Mutational analysis of a minibinder against a phage C-terminal domain protein

The target was a conserved phage C-terminal domain-containing protein from Achromobacter marplatensis, possibly a single domain of it, with the sequence: MSGKPDVDPAEEPKSKPVKATNAQAREILAYLNARTGCDYRDVESNLSLIRARIDEGYSVQEVKAVIDDREAKWRGNDKMWPYMRPETLFGARKFSGYVGQVKPTAPGAGWWIKAGFGTPFEAENAGCSEKT

The starting design was a 93-residue minibinder: MSKEKSKEEFEKEIKKRAREVIKNLSSEEKKRYKSLSKKYNKSPKNLTIEEKYEYYQIDTALDILNGMDPLEEYQILVKNLEKLKEEYKKENQ

The predicted pose of the binder on its target:
Amino acid sequence: MSGKPDVDPAEEPKSKPVKATNAQAREILAYLNARTGCDYRDVESNLSLIRARIDEGYSVQEVKAVIDDREAKWRGNDKMWPYMRPETLFGARKFSGYVGQVKPTAPGAGWWIKAGFGTPFEAENAGCSEKT
Amino acid sequence: MSKEKSKEEFEKEIKKRAREVIKNLSSEEKKRYKSLSKKYNKSPKNLTIEEKYEYYQIDTALDILNGMDPLEEYQILVKNLEKLKEEYKKENQ
């Protein structure tokens, strides 16, 4: 008998949430810095906001999509651009509203996923494009 | 939806209501907001439904007065309150 756990490997635990990791939070923070040109520090006050969103069930890709959506809406707007920051983007009250405003992928969109990336920005940084 | 109000007129009304929310706060309510904000930032679960309602109203008003887009902030508040009504309904059924 191989000492397998009681849980069948073919079945996923249904009620056991996966906790966010600091690696996930750091990946998202680095993404925010890359999108904005800022240098938001790798500190608990920033990481905890991001982990909380993932703990609530949002994927890393969903959080990055919010960054992309807000960047598209706020870039070039001098009043709004300073709000491209962790406490605004990843706070619980407004994040759910921001994620709800992210548009669904249009037909033919998602080329970056076929190229192996989570967002079009990441694909473009790696030298890929919609035609690649 | 009616096309009687322009976007600018609607935004002016939202800003006016935000100013009224803040103007009508007592010093005790301002202190409570700061306490609620700290609790909420650690986790939304730390606030009751009634405390979330109070916090959402004040926090939204402050964001609007600090220069955030009034229409977008109003729409976020509406979604916050809709979710809160769902929480209330589930806890009372």

The site was largely helical, with target Arg93 and Lys94 at its centre. Around Arg93 lay binder Tyr40, Tyr55, Tyr56, Asp59, Thr60, Asp63 and Asn80, while binder Asp63 and Glu73 paired with Lys94. Nearby, binder Met68 rested against target Trp74, Met80 and Tyr83, and binder Glu72 reached target Arg70. All structures and outcomes here were computed, and none reflects a measured affinity. Each round mutated the best binder so far, called the reference, and was compared with it.

In round 1, Asp59Thr + Glu73Pro was predicted to weaken binding. Thr59, in the binder's third helix, still touched target Arg93 but could not keep the aspartate's salt bridge. Pro73, in the fourth helix, gave up the bridge to target Lys94. Lost charge pairing was a plausible cause, although proline can also distort a helix.

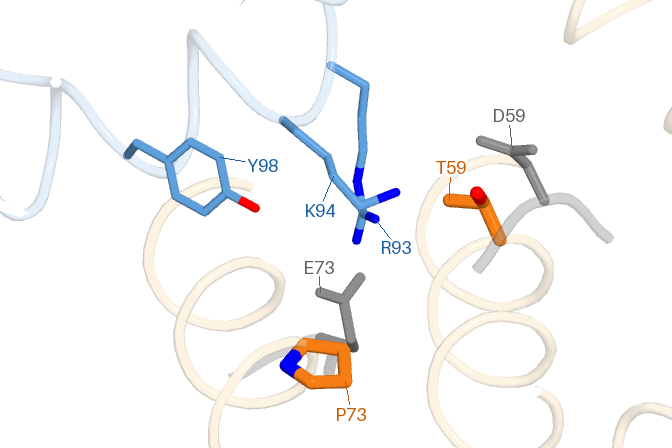
Asp59Thr + Glu73Pro beside target Arg93, Lys94 and Tyr98, with old side chains gray, new ones orange and target residues blue. In every panel, a dashed line is a polar contact in that particular model; the discussion ignores those that don't recur across predictions.

Round 2 tested Glu72Ala, and predicted affinity fell. The glutamate had reached from the fourth helix to form a salt bridge with target Arg70, whereas the short, neutral alanine made no lasting contact. This single mutation suggested that the bridge contributed to the interface.

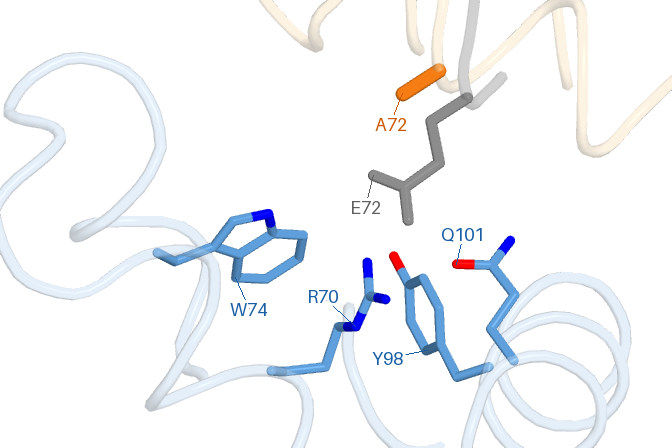
Glu72Ala with target Arg70, Trp74, Tyr98 and Gln101.

For Met68Gly + Asn80Glu, in round 3, the predicted effect was negative. Glycine stripped the binder loop of the side chain that had lain against target Trp74, Met80 and Tyr83, and binder Asn66 lost its backbone hydrogen bond to Tyr83. Glu80 exchanged hydrogen bonds to target Arg93 for a salt bridge, while binder Glu72 came near both target Lys73 and the like-charged Asp69. The new charge pairs may not have repaid the lost hydrophobic packing.

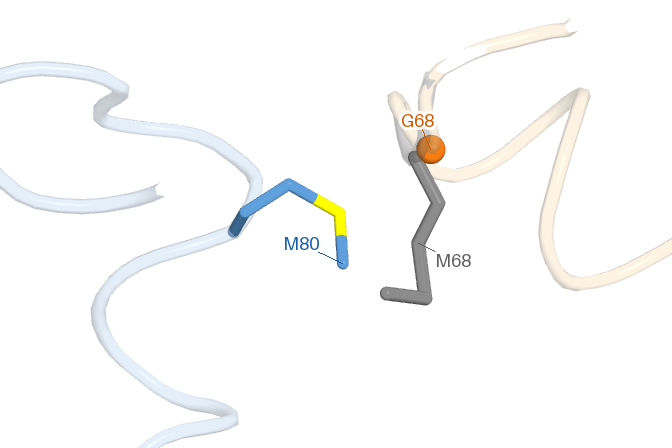
Met68Gly near target Met80, with the old binder laid onto the new pose.

Round 4 introduced Lys79Ile, and predicted affinity rose. The lysine, in the fourth helix, had only grazed target Gly100; isoleucine settled against Gly97, Gly100 and Gln101. Glycines leave a helix surface exposed, which probably suited a branched hydrophobic side chain. Binder Asn80 also traded some contact with target Arg93 for a hydrogen bond to Ser96, and binder Asp69 met target Met80. This variant became the reference.

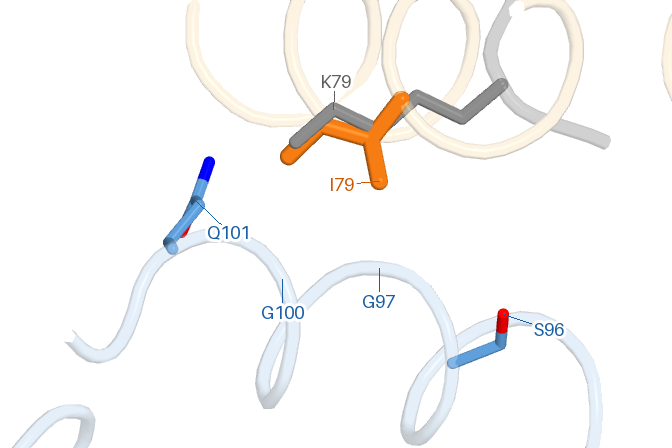
Lys79Ile with target Ser96, Gly97, Gly100 and Gln101.

With Asp59Pro + Glu73Asp, in round 5, predicted binding was reduced. Proline removed the salt bridge to target Arg93 and may have strained the third helix. Glu73 had by now bridged target Arg93 and Lys94, but the shorter aspartate reached only Lys94. Binder Ile79 also slipped off the target glycines.

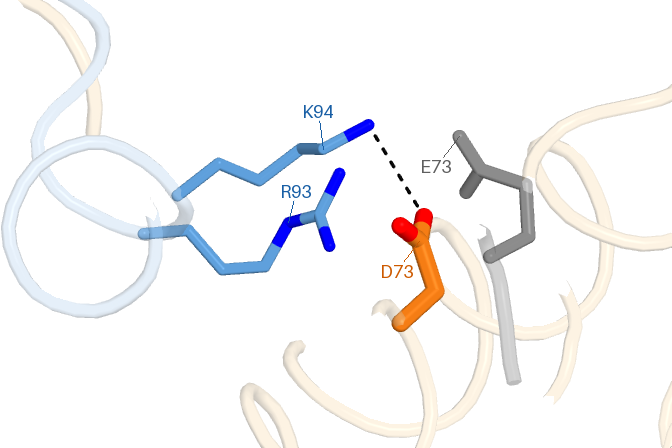
Glu73Asp with target Arg93 and Lys94.

Ser35Thr + Ile79Lys, in round 6, was predicted to be harmful. Neither residue at position 35, in the second helix, engaged the target. The restored lysine failed to hold target Gly97, Gly100 and Gln101, so the result mirrored round 4 and pointed to position 79.

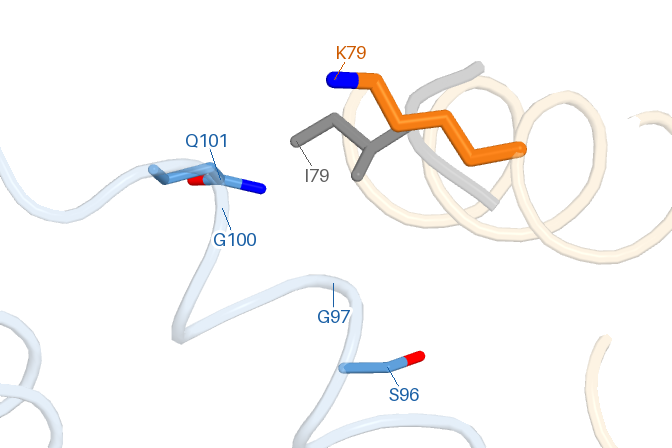
Ile79Lys with target Ser96, Gly97, Gly100 and Gln101.

In round 7, Glu72Gln + Asn80Ser was predicted to weaken binding severely. The complex could not be modelled reliably, so the new contacts were unknown. Glutamine lacked the charge that had paired with target Arg70, and serine may have been too short to bond with Ser96 and the Arg93 backbone as asparagine had.

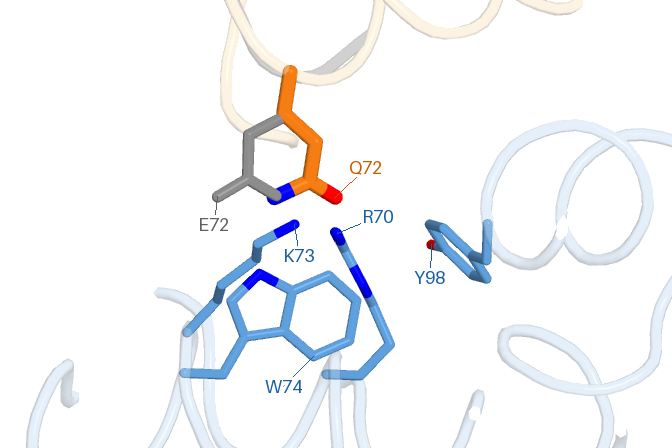
Glu72Gln laid onto the reference pose, with target Arg70, Lys73, Trp74 and Tyr98.

Round 8 made the mutation Lys83Arg, and predicted affinity fell sharply. In the fourth helix, the lysine had hydrogen-bonded to both the side chain and backbone of target Ser96. Arginine kept the charge but only the side-chain bond. Its broader tip may have fitted poorly, although this small difference hardly explained so large a fall.

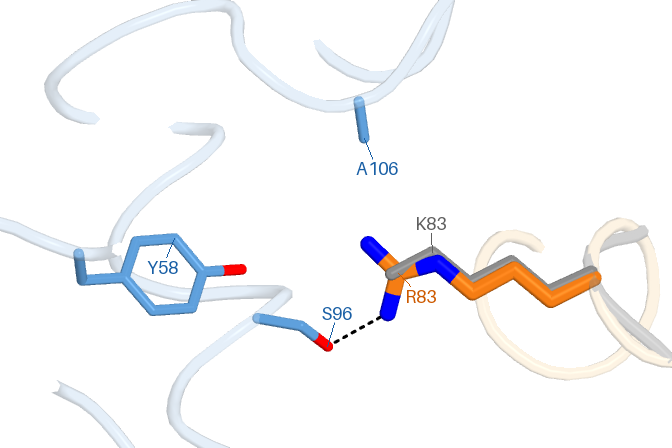
Lys83Arg near target Tyr58, Ser96 and Ala106, with the old binder laid onto the new pose.

The predicted effect of Asp59Arg, in round 9, was strongly negative. No trustworthy binding mode emerged. The mutation put a bulky positive side chain where aspartate had paired with target Arg93, making repulsion and crowding likely explanations.

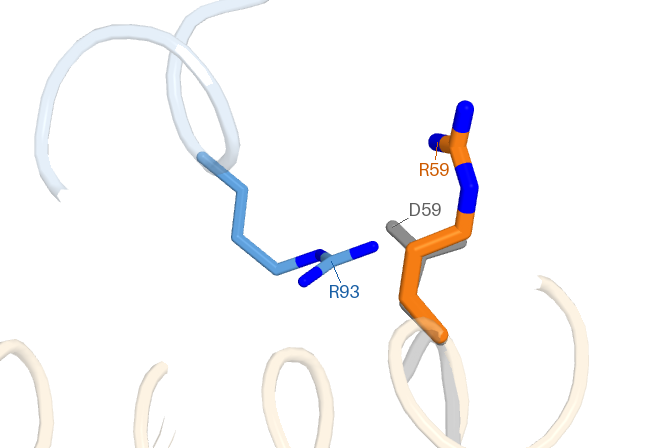
Asp59Arg laid onto the reference pose, with target Arg93.

Round 10 combined Asp69Thr + Glu73Lys, and predicted binding was greatly reduced. Again the binder could not be placed with confidence. Asp69 had touched target Met80 from the loop, and Glu73 had paired with target Arg93 and Lys94. A lysine facing those basic residues was the likelier culprit, but it was not tested alone.

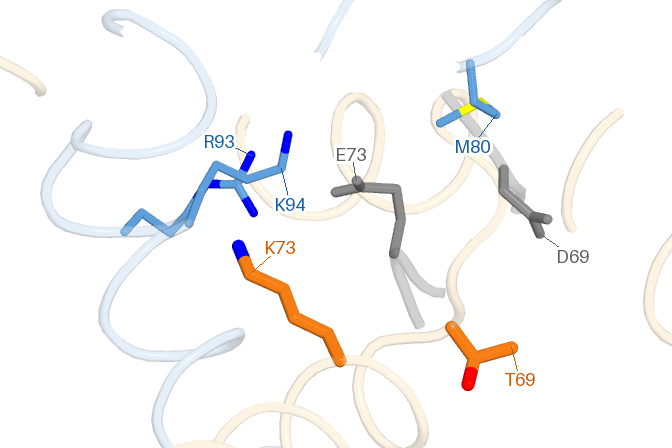
Asp69Thr + Glu73Lys laid onto the reference pose, with target Met80, Arg93 and Lys94.

In round 11, Asp63Gly + Glu72Lys was predicted to be very harmful. The model gave no dependable arrangement of the chains. Glycine removed the side chain bridging target Arg93 and Lys94 and could have loosened the third helix, while lysine reversed the charge opposite target Arg70. Either might have sufficed.

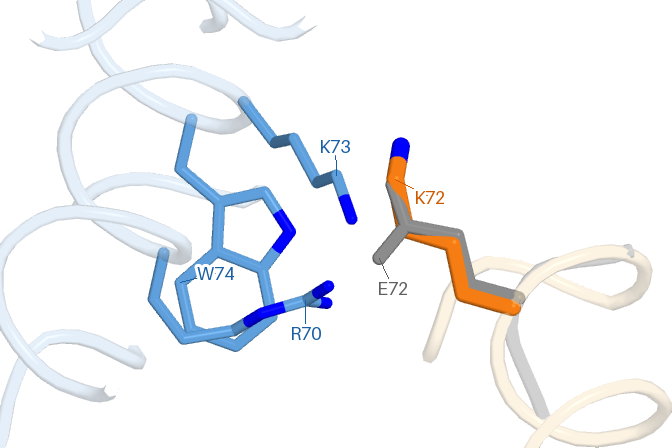
Glu72Lys laid onto the reference pose, with target Arg70, Lys73 and Trp74.

Asp69Tyr + Lys83His followed in round 12, and predicted affinity dropped steeply. The binder's placement was too uncertain to read contacts from it. Tyrosine added bulk near target Met80, and histidine probably lacked lysine's reach to target Ser96, but their effects could not be separated.

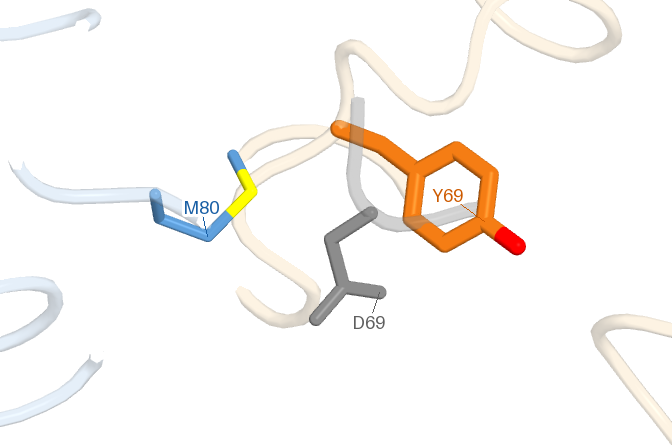
Asp69Tyr laid onto the reference pose, with target Met80.

Round 13, Asp59Glu + Met68Gly, had a negative predicted effect. Glu59 preserved the salt bridge to target Arg93, whereas Gly68 left target Trp74, Met80 and Tyr83 untouched. The binder moved, gaining contact with target Trp112 but losing the hydrogen bonds from its Thr60 and Asn66. As in round 3, the missing methionine was the likelier cause.

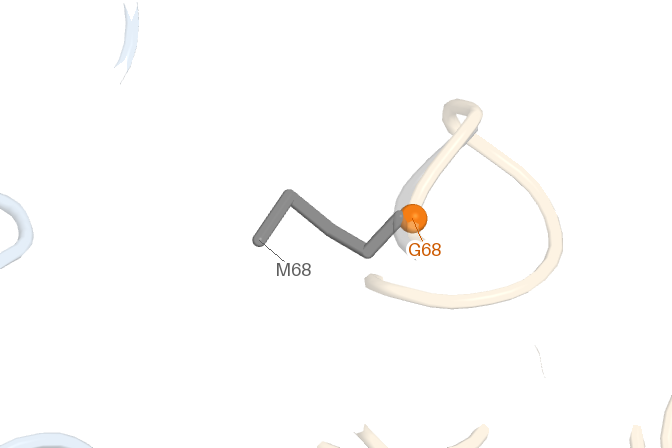
Met68Gly, with the old binder laid onto the new pose and no target residue near enough to be drawn.

With Asn80His, in round 14, predicted binding was essentially unchanged. Histidine kept the hydrogen bonds to target Ser96 and the Arg93 backbone and also leaned against Arg93. Binder Asn41 gained a backbone hydrogen bond to target Arg53, but Ile79 lost the target glycines, so gains and losses may have cancelled. The reference retained Asn80.

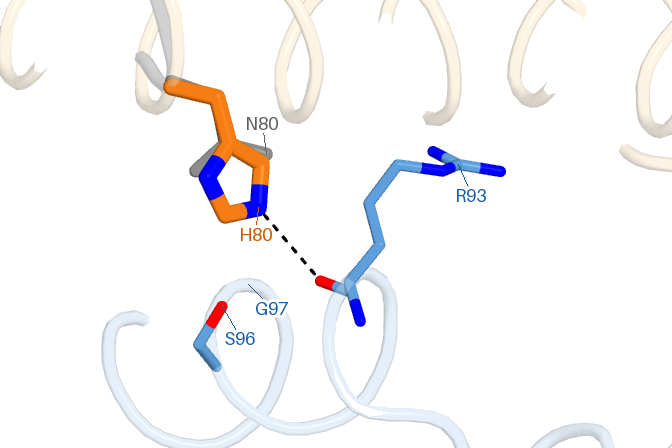
Asn80His near target Arg93, Ser96 and Gly97, with the old binder laid onto the new pose.

In round 15, Tyr56Phe + Asp63Ser was predicted to strengthen binding. In the third helix, phenylalanine lay against target Arg93 as tyrosine had, and serine replaced salt bridges to Arg93 and Lys94 with hydrogen bonds. The binder repositioned, linking its Asn41 to target Arg53 but parting its Glu73 from Lys94. A neutral hydroxyl may have eased crowding among the binder's acids, though neither mutation could be credited alone. Both entered the reference.

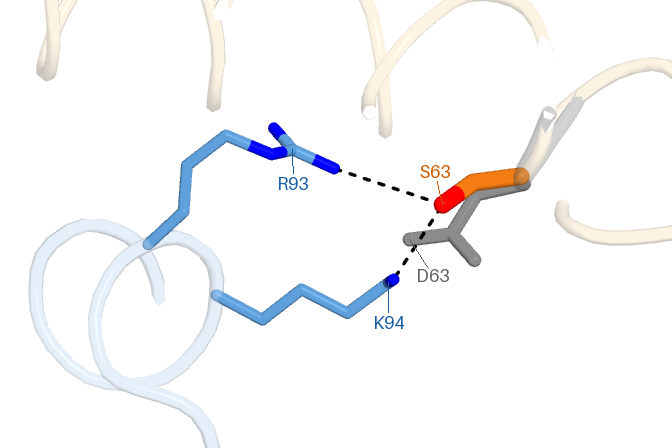
Asp63Ser near target Arg93 and Lys94, with the old binder laid onto the new pose.

Round 16 tested Lys42Glu + Pro44Glu, and predicted binding was improved. Position 42, in the second helix, remained marginal, although removing a lysine near target Arg53 may have relieved repulsion. In the following loop, Pro44 had rested against target Glu56; Glu44 added a backbone hydrogen bond to it, despite their like charges. The binder shifted again, its Glu72 gaining a hydrogen bond to target Trp74 and its Tyr55 leaving Arg93. The contacts did not single out a cause, and both mutations were kept.

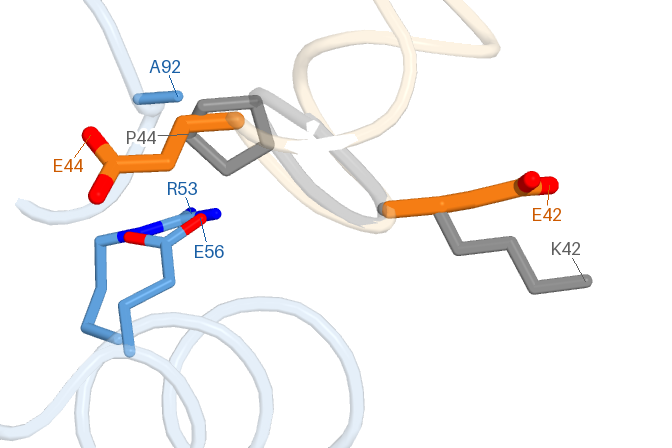
Lys42Glu + Pro44Glu with target Arg53, Glu56 and Ala92.

The best design overall thus carried Lys42Glu + Pro44Glu + Tyr56Phe + Asp63Ser + Lys79Ile. Its interface was modelled with confidence, and its predicted binding was far stronger than that of the starting design. Its sequence was: MSKEKSKEEFEKEIKKRAREVIKNLSSEEKKRYKSLSKKYNESEKNLTIEEKYEYFQIDTALSILNGMDPLEEYQILVINLEKLKEEYKKENQ

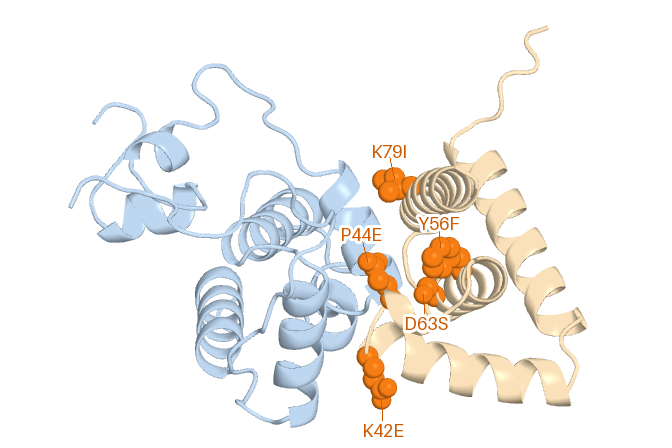
The final complex, with the target pale blue, the binder pale orange and side chains differing from the start as orange spheres.

Taken together, the predictions favored a binder that met the target's basic residues with acids: Asp59 and Glu73 facing target Arg93 and Lys94, and Glu72 facing target Arg70. Around Arg93 they also favored aromatic packing from binder Tyr40 and Phe56 and hydrogen bonds from Thr60, Ser63 and either asparagine or histidine at position 80. Hydrophobic side chains suited the flanks, with binder Met68 against target Trp74, Met80 and Tyr83, and Ile79 over target Gly97 and Gly100. Binder position 83 preferred lysine for bonding to target Ser96, and the glutamates at 42 and 44 were supported only as a pair. The predictions argued against positive charge at binder positions 59, 72, 73 and 79, arginine at 83, loss of the acid at 72, glycine at 68 and proline within the interface helices, although several of these were tested only alongside another mutation.